The target is a bacterial nucleotidyltransferase domain-containing protein.

Target sequence: MKDTGLSVATINILVEAFSKYPEIDDVILYGSRAKGNYTSRSDIDLVVKGIISRHIISKILLDLDDSDILYSVDLQSYNDLKNQELIDHIDRVGIVLYKK

Starting minibinder: MTEPERRKIIRKKLRRKFMRLLEGPEALSFEEIAEYYKRTYGVSEKEIAKVYQRAETKVQLLREEAAAAAQ

Predicted starting complex, target first:
């Protein structure tokens, strides 16, 4: 298993937050935690697959900001990504954290 | 207290400062708050911008909820 630096407790908080929304198909971790070169300052970089509104994404992010998660969480819709290098990175090294 | 725990506390305090600024007159400007947190806690420019954006989002969401409840 890849070392992401995320505790079971952190993963459980994330999964619980996503499970409230049937619009979410998958949530994929990317960035330094997916590559295994994270630091104690690294964000949790997430992309969501599904037909999900920006309003719901914002509500999830604010709920996670108020949770026990110690790191800043970034969440974007996969369908909104424009940067091909980022898309290729996610496709190459992304780790599925949640699947409906 | 661990470093991630300290940084979470600092982010929450900064967010509250920015939310107060967005909600009405405050003694300190955005620039003054940002400079204080950079100097005192070592918060990066990038993190300051991110926390401010989250404060904006939260203020907007609360306003929308208040407007919906009034209907």
């Amino acid at each position: 298993m890849k070392d992401t630096g995320l505790s079971v407790a952190t993963i459980n908080i994330l999964v619980e937050a996503f499970s409230k929304y049937p619009e979410i198909d998958d949530v994929i971790l990317y960035g330094s935690r997916a590559k295994g070169n994270y630091t104690s300052r690294s964000d949790i970089d997430l992309v969501v697959k599904g037909i999900i509104s920006r309003h719901i994404i914002s509500k999830i992010l604010l709920d996670l900001d108020d949770s026990d998660i110690l790191y800043s969480v970034d969440l974007q819709s996969y369908n909104d990504l424009k940067n091909q290098e980022l898309i290729d990175h996610i496709d190459r090294v992304g780790i599925v954290l949640y699947k409906k | 207290m661990t470093e991630p725990e300290r940084r979470k506390i600092i982010r929450k305090k900064l967010r509250r400062k920015f939310m107060r600024l967005l909600e009405g007159p405050e003694a300190l400007s955005f620039e003054e708050i940002a400079e204080y947190y950079k100097r005192t806690y070592g918060v990066s420019e990038k993190e300051i911008a991110k926390v401010y954006q989250r404060a904006e989002t939260k203020v907007q969401l609360l306003r929308e909820e208040a407007a919906a409840a009034a209907q």

All structures and binding effects here are computed rather than measured, so they could be mistaken.

## Design 1: R7K and E64I

In the starting binder, our first working design, R7 lies against target R41 despite their shared positive charge, and E64 only grazes target H55. With R7K and E64I, predicted engagement of the target wanes sharply. No reliable bound arrangement emerges. Both substitutions are dropped, and the contacts don't reveal which is responsible.

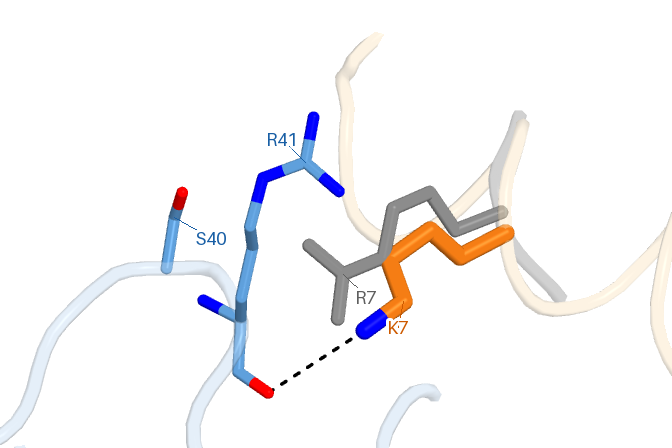
R7K beside target S40 and R41, with the old side chain in gray, the new one in orange and target residues in blue. These views use one predicted model apiece and draw its polar contacts as dashes; the description keeps to bonds found in a majority of the models.

## Design 2: R11E

R11, in the binder's first helix, hydrogen-bonds to the backbone of target L70 and rests on target S72. What R11E does to predicted binding is weaken it greatly. The binder has no dependable placement. Arginine can donate a hydrogen bond to a backbone carbonyl and glutamate cannot, which may be part of the reason. R11 stays.

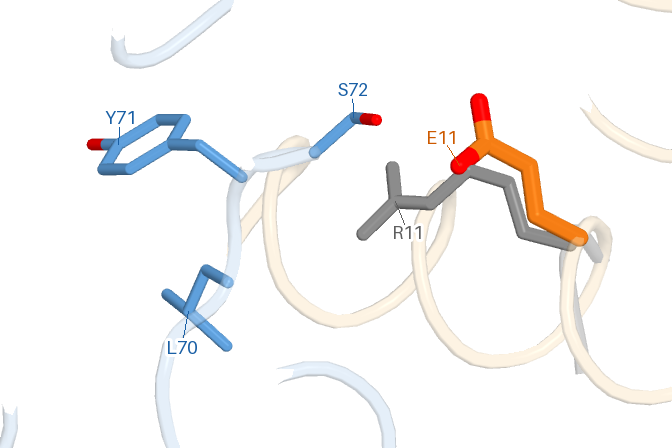
R11E near target L70, Y71 and S72, with the variant laid onto the earlier design's pose.

## Design 3: R7D and Y36E

R7 faces the like-charged target R41, while Y36, in the binder's second helix, has no lasting target contact. R7D with Y36E yields a binder predicted to grip the target more firmly than the working design. D7 forms a salt bridge with R41, and E36 stays out of the interface. Turning repulsion into attraction is the likely explanation, though R7D is not tested alone. Both substitutions carry forward.

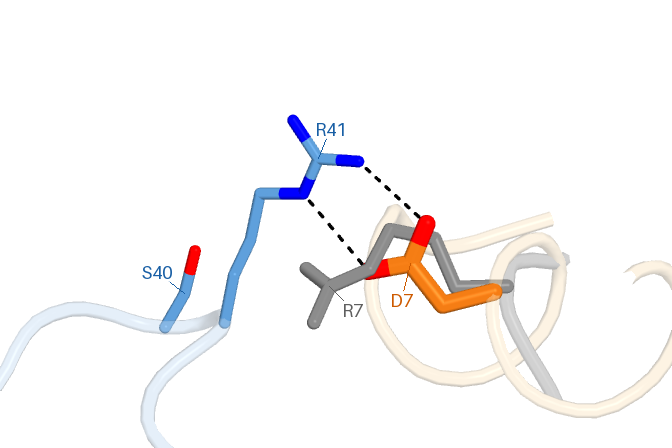
R7D beside target S40 and R41.

## Design 4: P4V, K12S and L61M

P4 sits on target L70 and Y71, K12 brushes target D65, and binder L61 just reaches target L62. P4V, K12S and L61M are evaluated together, and the predicted effect on binding is strongly unfavorable. V4 keeps proline's partners, S12 has no steady contact, and M61 leans on target K59. Binder K58 also loses its salt bridge to target D66. These modest shifts don't explain so large a drop, and the set is discarded.

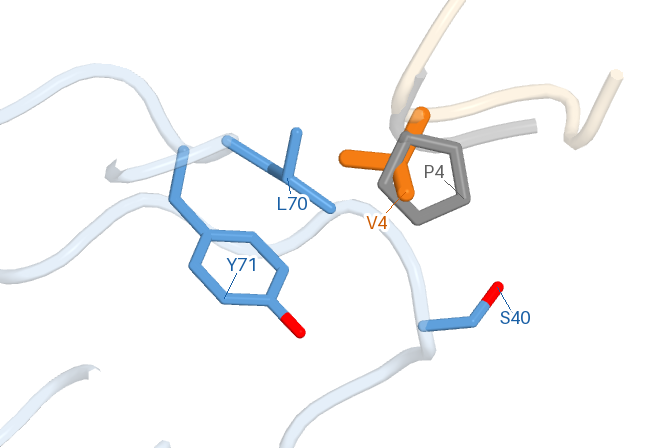
P4V beside target S40, L70 and Y71.

## Design 5: D7E, R54Y and K58T

D7 pairs with target R41. In the third helix, R54 lies on target L61, forms a salt bridge with D65 and hydrogen-bonds to the V73 backbone, while K58 rests on target L62 and pairs with D66. Modelled engagement by the D7E, R54Y, K58T variant falls steeply. No convincing complex forms. Removing positive charge opposite the aspartates is a plausible cause, but the longer E7 could contribute too. None is kept.

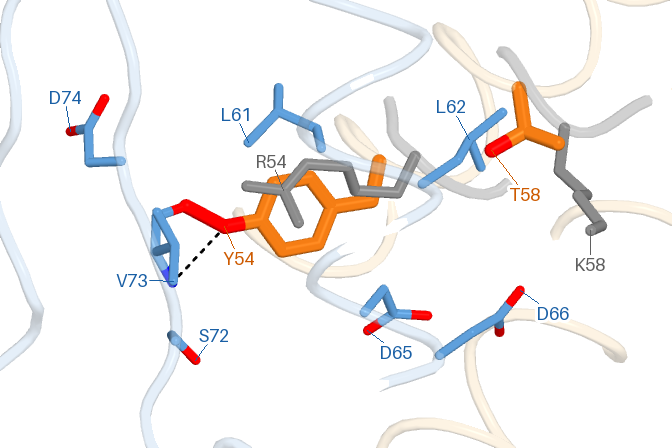
R54Y and K58T near target L61, L62, D65, D66, S72, V73 and D74.

## Design 6: D7Y and E47L

D7 has its salt bridge to target R41, and E47 sits near the like-charged target D43. D7Y and E47L leave predicted binding about as it is. Y7 stacks against R41 and hydrogen-bonds to it, while L47 makes no steady contact. Position 7 may not strictly need an acid, or a loss there may be offset by relieving repulsion at 47. The working design is unchanged.

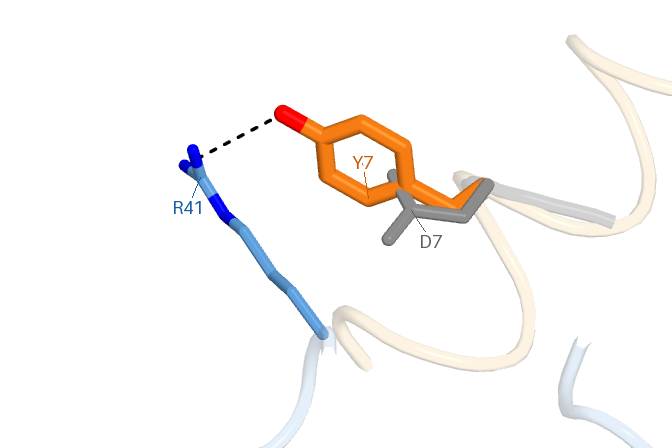
D7Y beside target R41.

## Design 7: R11W

R11 reaches the backbone of target L70 and lies against target S72. R11W yields a binder expected to hold the target far less firmly than the working design. It finds no trustworthy docking position. Tryptophan is large and has a hydrogen-bond donor, but its rigid ring probably cannot reproduce arginine's reach into this loop. The substitution is dropped.

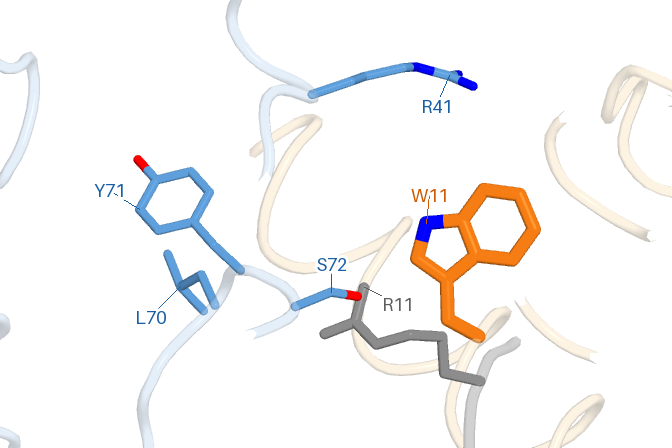
R11W near target R41, L70, Y71 and S72.

## Design 8: K8A, R11N and R15A

These positions run along one face of the first helix. K8 hydrogen-bonds to the backbone of target S67 and I69, R11 to that of L70, and R15 forms salt bridges with target D65 and D66. For K8A, R11N and R15A together, the computed call is strongly unfavorable. The complex is no longer well defined, presumably because short, neutral side chains cannot span these gaps. Individual effects can't be separated, and all are discarded.

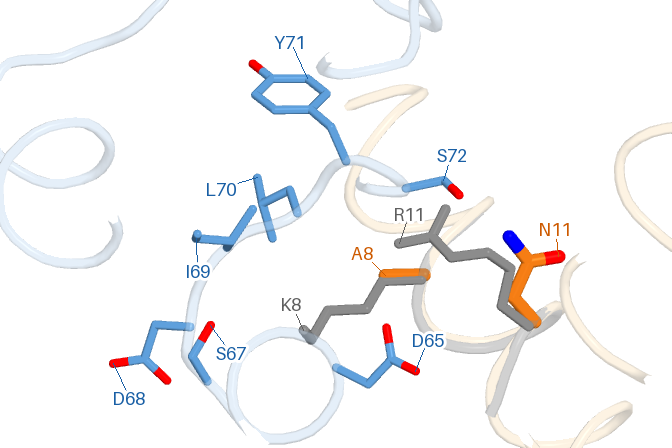
K8A and R11N near target D65 and S67 through S72, with the variant laid onto the earlier design's pose.

## Design 9: K12R

K12 makes only glancing contact with target D65. Predicted engagement by the K12R variant persists essentially unchanged. R12 does reach further, hydrogen-bonding to the backbone of target D65, D66 and S67 and resting on D66. Perhaps the cost of desolvating and ordering an exposed arginine cancels the gain, so extra contacts need not mean a better design. K12 stays.

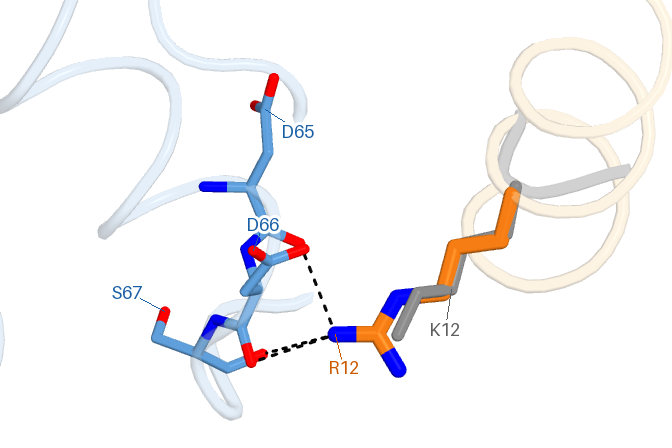
K12R beside target D65, D66 and S67.

## Design 10: E3Q, K8S and R15K

E3 hydrogen-bonds to target S40 and pairs with R41, K8 binds the target backbone at S67 and I69, and R15 pairs with target D65 and D66. What E3Q, K8S and R15K do to modelled binding is weaken it severely. K15 preserves the salt bridges, but Q3 merely rests on R41 and S8 on L70. The lost polar contacts at 3 and 8 are therefore the likelier causes. Nothing carries forward.

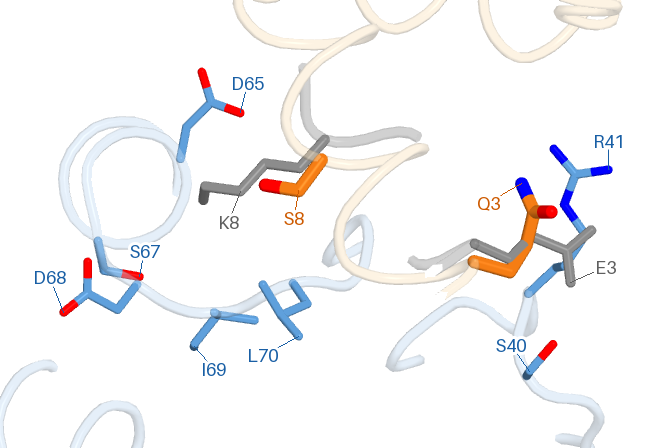
K8S and E3Q near target S40, R41, D65 and S67 through L70.

## Design 11: R16A, K46R and K50M

R16 has no regular target partner. K46 only skims target D43 and D74, whereas K50 forms salt bridges with them and hydrogen-bonds to target S72. R16A, K46R and K50M yield a binder with a firmer predicted grip than the working design. R46 takes over the salt bridges, M50 packs against D74, and A16 remains out of contact. Keeping the charge pairing while adding nonpolar packing may be what helps, though no substitution is isolated. This becomes the working design.

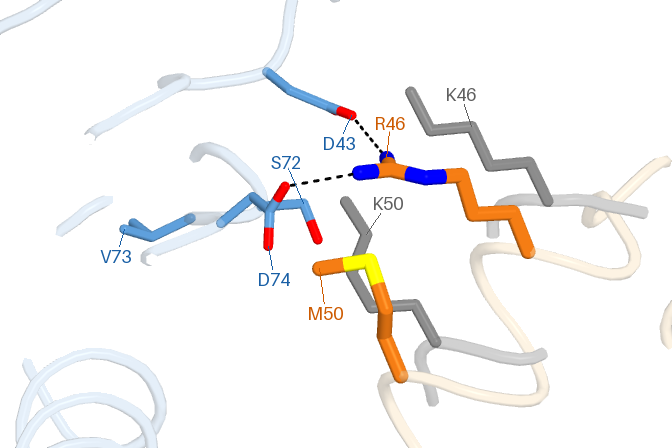
K50M and K46R beside target D43, S72, V73 and D74.

## Design 12: R15H

R15 pairs with target D65 and D66, at the end of a target helix. R15H is evaluated alone, and the predicted call is unfavorable. H15 makes no steady contact and binder M50 slips off target D74, although R54 picks up a salt bridge to D65. Histidine is shorter and mostly neutral, so it probably serves these acids poorly. R15 is retained.

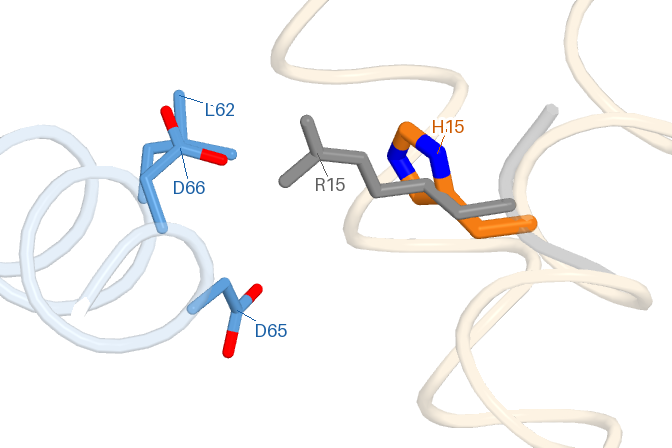
R15H near target L62, D65 and D66.

## Design 13: E47N

E47 hydrogen-bonds to target S72 but sits close to the negative charge of target D43. Predicted engagement by the E47N variant intensifies. N47 keeps the bond to S72 and adds one to D43. The neutral amide likely helps by removing repulsion and offering a donor to the aspartate, something the leucine in design 6 could not offer. E47N joins the working design.

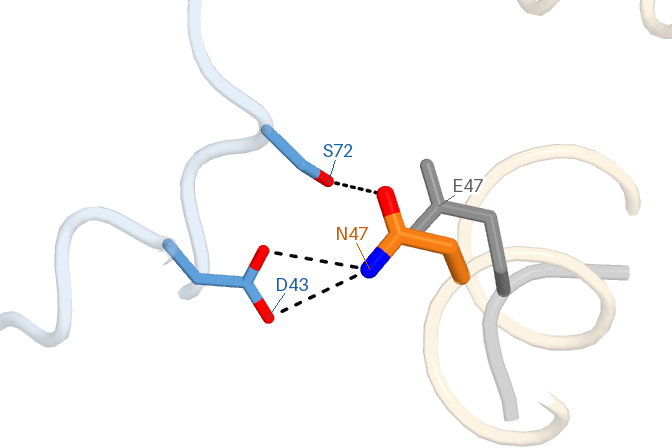
E47N beside target D43 and S72.

## Design 14: K58L

In the current working design, K58 simply lies against target L62. What K58L does to computed binding is weaken it. L58 still touches L62, but binder R15 loses its salt bridge to target D65 as R54 gains one, and M50 leaves target V73. Lysine's charge may matter near this acidic patch even without a steady salt bridge. K58 stays.

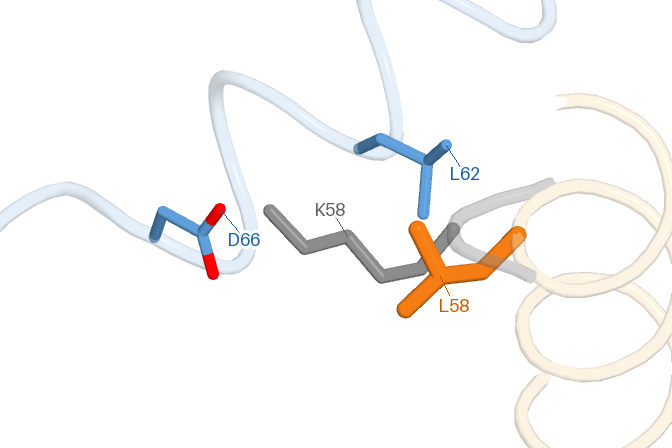
K58L near target L62 and D66.

## Design 15: R11H

R11 hydrogen-bonds to the target L70 backbone and now lies along both Y71 and S72. R11H yields a binder whose modelled grip is much looser than the working design's. No credible bound structure results. With glutamate, tryptophan and histidine each faring badly alone, the site seems to want arginine's combination of length, flexibility and positive charge. R11H is dropped.

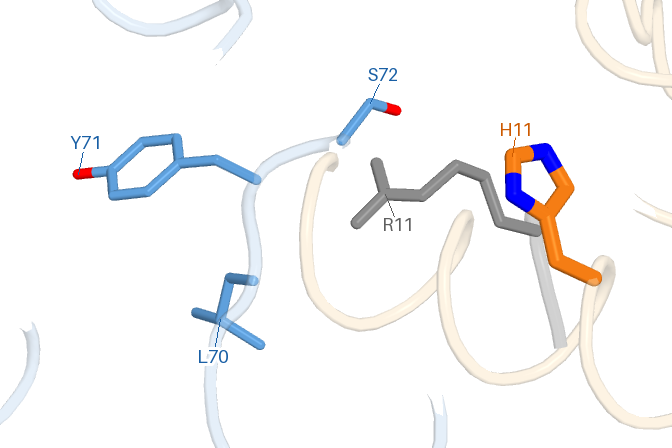
R11H near target L70, Y71 and S72.

## Design 16: K8V and R46L

K8 packs against target I69 and L70 and bonds to the S67 and I69 backbone. R46 forms salt bridges with target D43, D45 and D74. The predicted verdict on K8V with R46L is strongly unfavorable. The binder has no settled position on the target. Neither hydrophobic side chain can supply the polar contacts it replaces, so either could be responsible. Both are discarded.

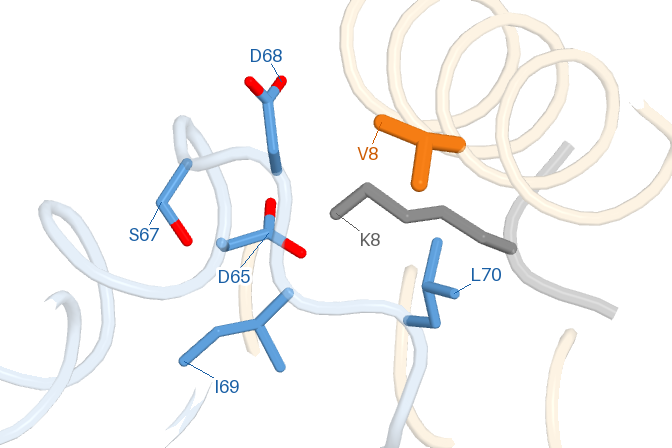
K8V near target D65 and S67 through L70.

## Design 17: E3S, K8S and T57S

E3 engages target S40 and R41, K8 holds the target backbone at S67 and I69, and T57 rests on target S58 and L62. Expected engagement by the E3S, K8S, T57S variant wanes dramatically. S3 has no steady partner, S8 touches only L70, and S57 only L62. Serine is probably too small to do these jobs, though the blame cannot be divided. The working design stands.

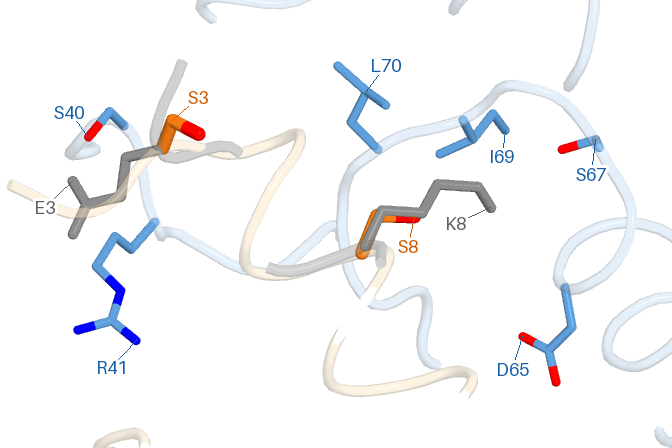
K8S and E3S near target S40, R41, D65, S67, I69 and L70.

## Design 18: K58Y

K58 rests on target L62, close to the acidic D65 and D66. What K58Y does to predicted binding is weaken it greatly. Y58 packs against L62 and D65 and hydrogen-bonds to D65 and the target L61 backbone. However, binder R15 loses its salt bridge to D66, R11 leaves Y71, and P4 leaves S40. As with leucine, the charge is gone, and the bulky ring may also shift the first helix's contacts. K58Y is not kept.

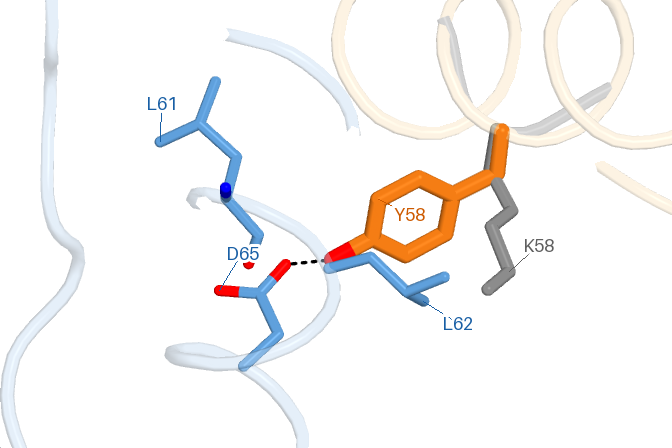
K58Y near target L61, L62 and D65, with the old binder laid onto the new pose.

## What the predictions favor

The best overall is design 13, which carries R7D, R16A, Y36E, K46R, E47N and K50M. Its interface is modelled with confidence, and its predicted binding is far better than the starting binder's.

Final sequence: MTEPERDKIIRKKLRAKFMRLLEGPEALSFEEIAEEYKRTYGVSERNIAMVYQRAETKVQLLREEAAAAAQ

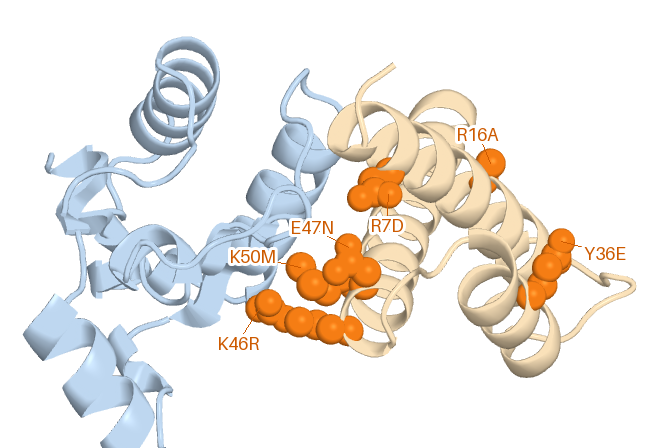
The whole final complex, with the target in pale blue, the binder in pale orange and side chains that differ from the start as orange spheres.

The predictions favor long, positive side chains on the first helix, facing the target's stretch from D65 to S72. The clearest case is R11, which bonds to the L70 backbone. R15 pairs with the aspartates, and K8 also looks important, although it is only ever changed alongside other residues. Opposite target R41, the favored residues are acidic, with binder E3 and D7 forming salt bridges, while nearby P4 covers target L70 and Y71.

On the third helix, the preferred arrangement has R46 meeting target D43, D45 and D74, a neutral N47 bonding to D43 and S72, and M50 lying across S72 to D74. Binder R54, T57 and K58 cover the target helix around L61 and L62, where lysine at 58 outperforms both leucine and tyrosine.

The models argue against placing like charges beside target R41 or D43, shortening the side chains that reach the target's backbone, and trading away positive charge at 11, 15 or 58. Be wary, too, of new local contacts that come at the expense of existing ones.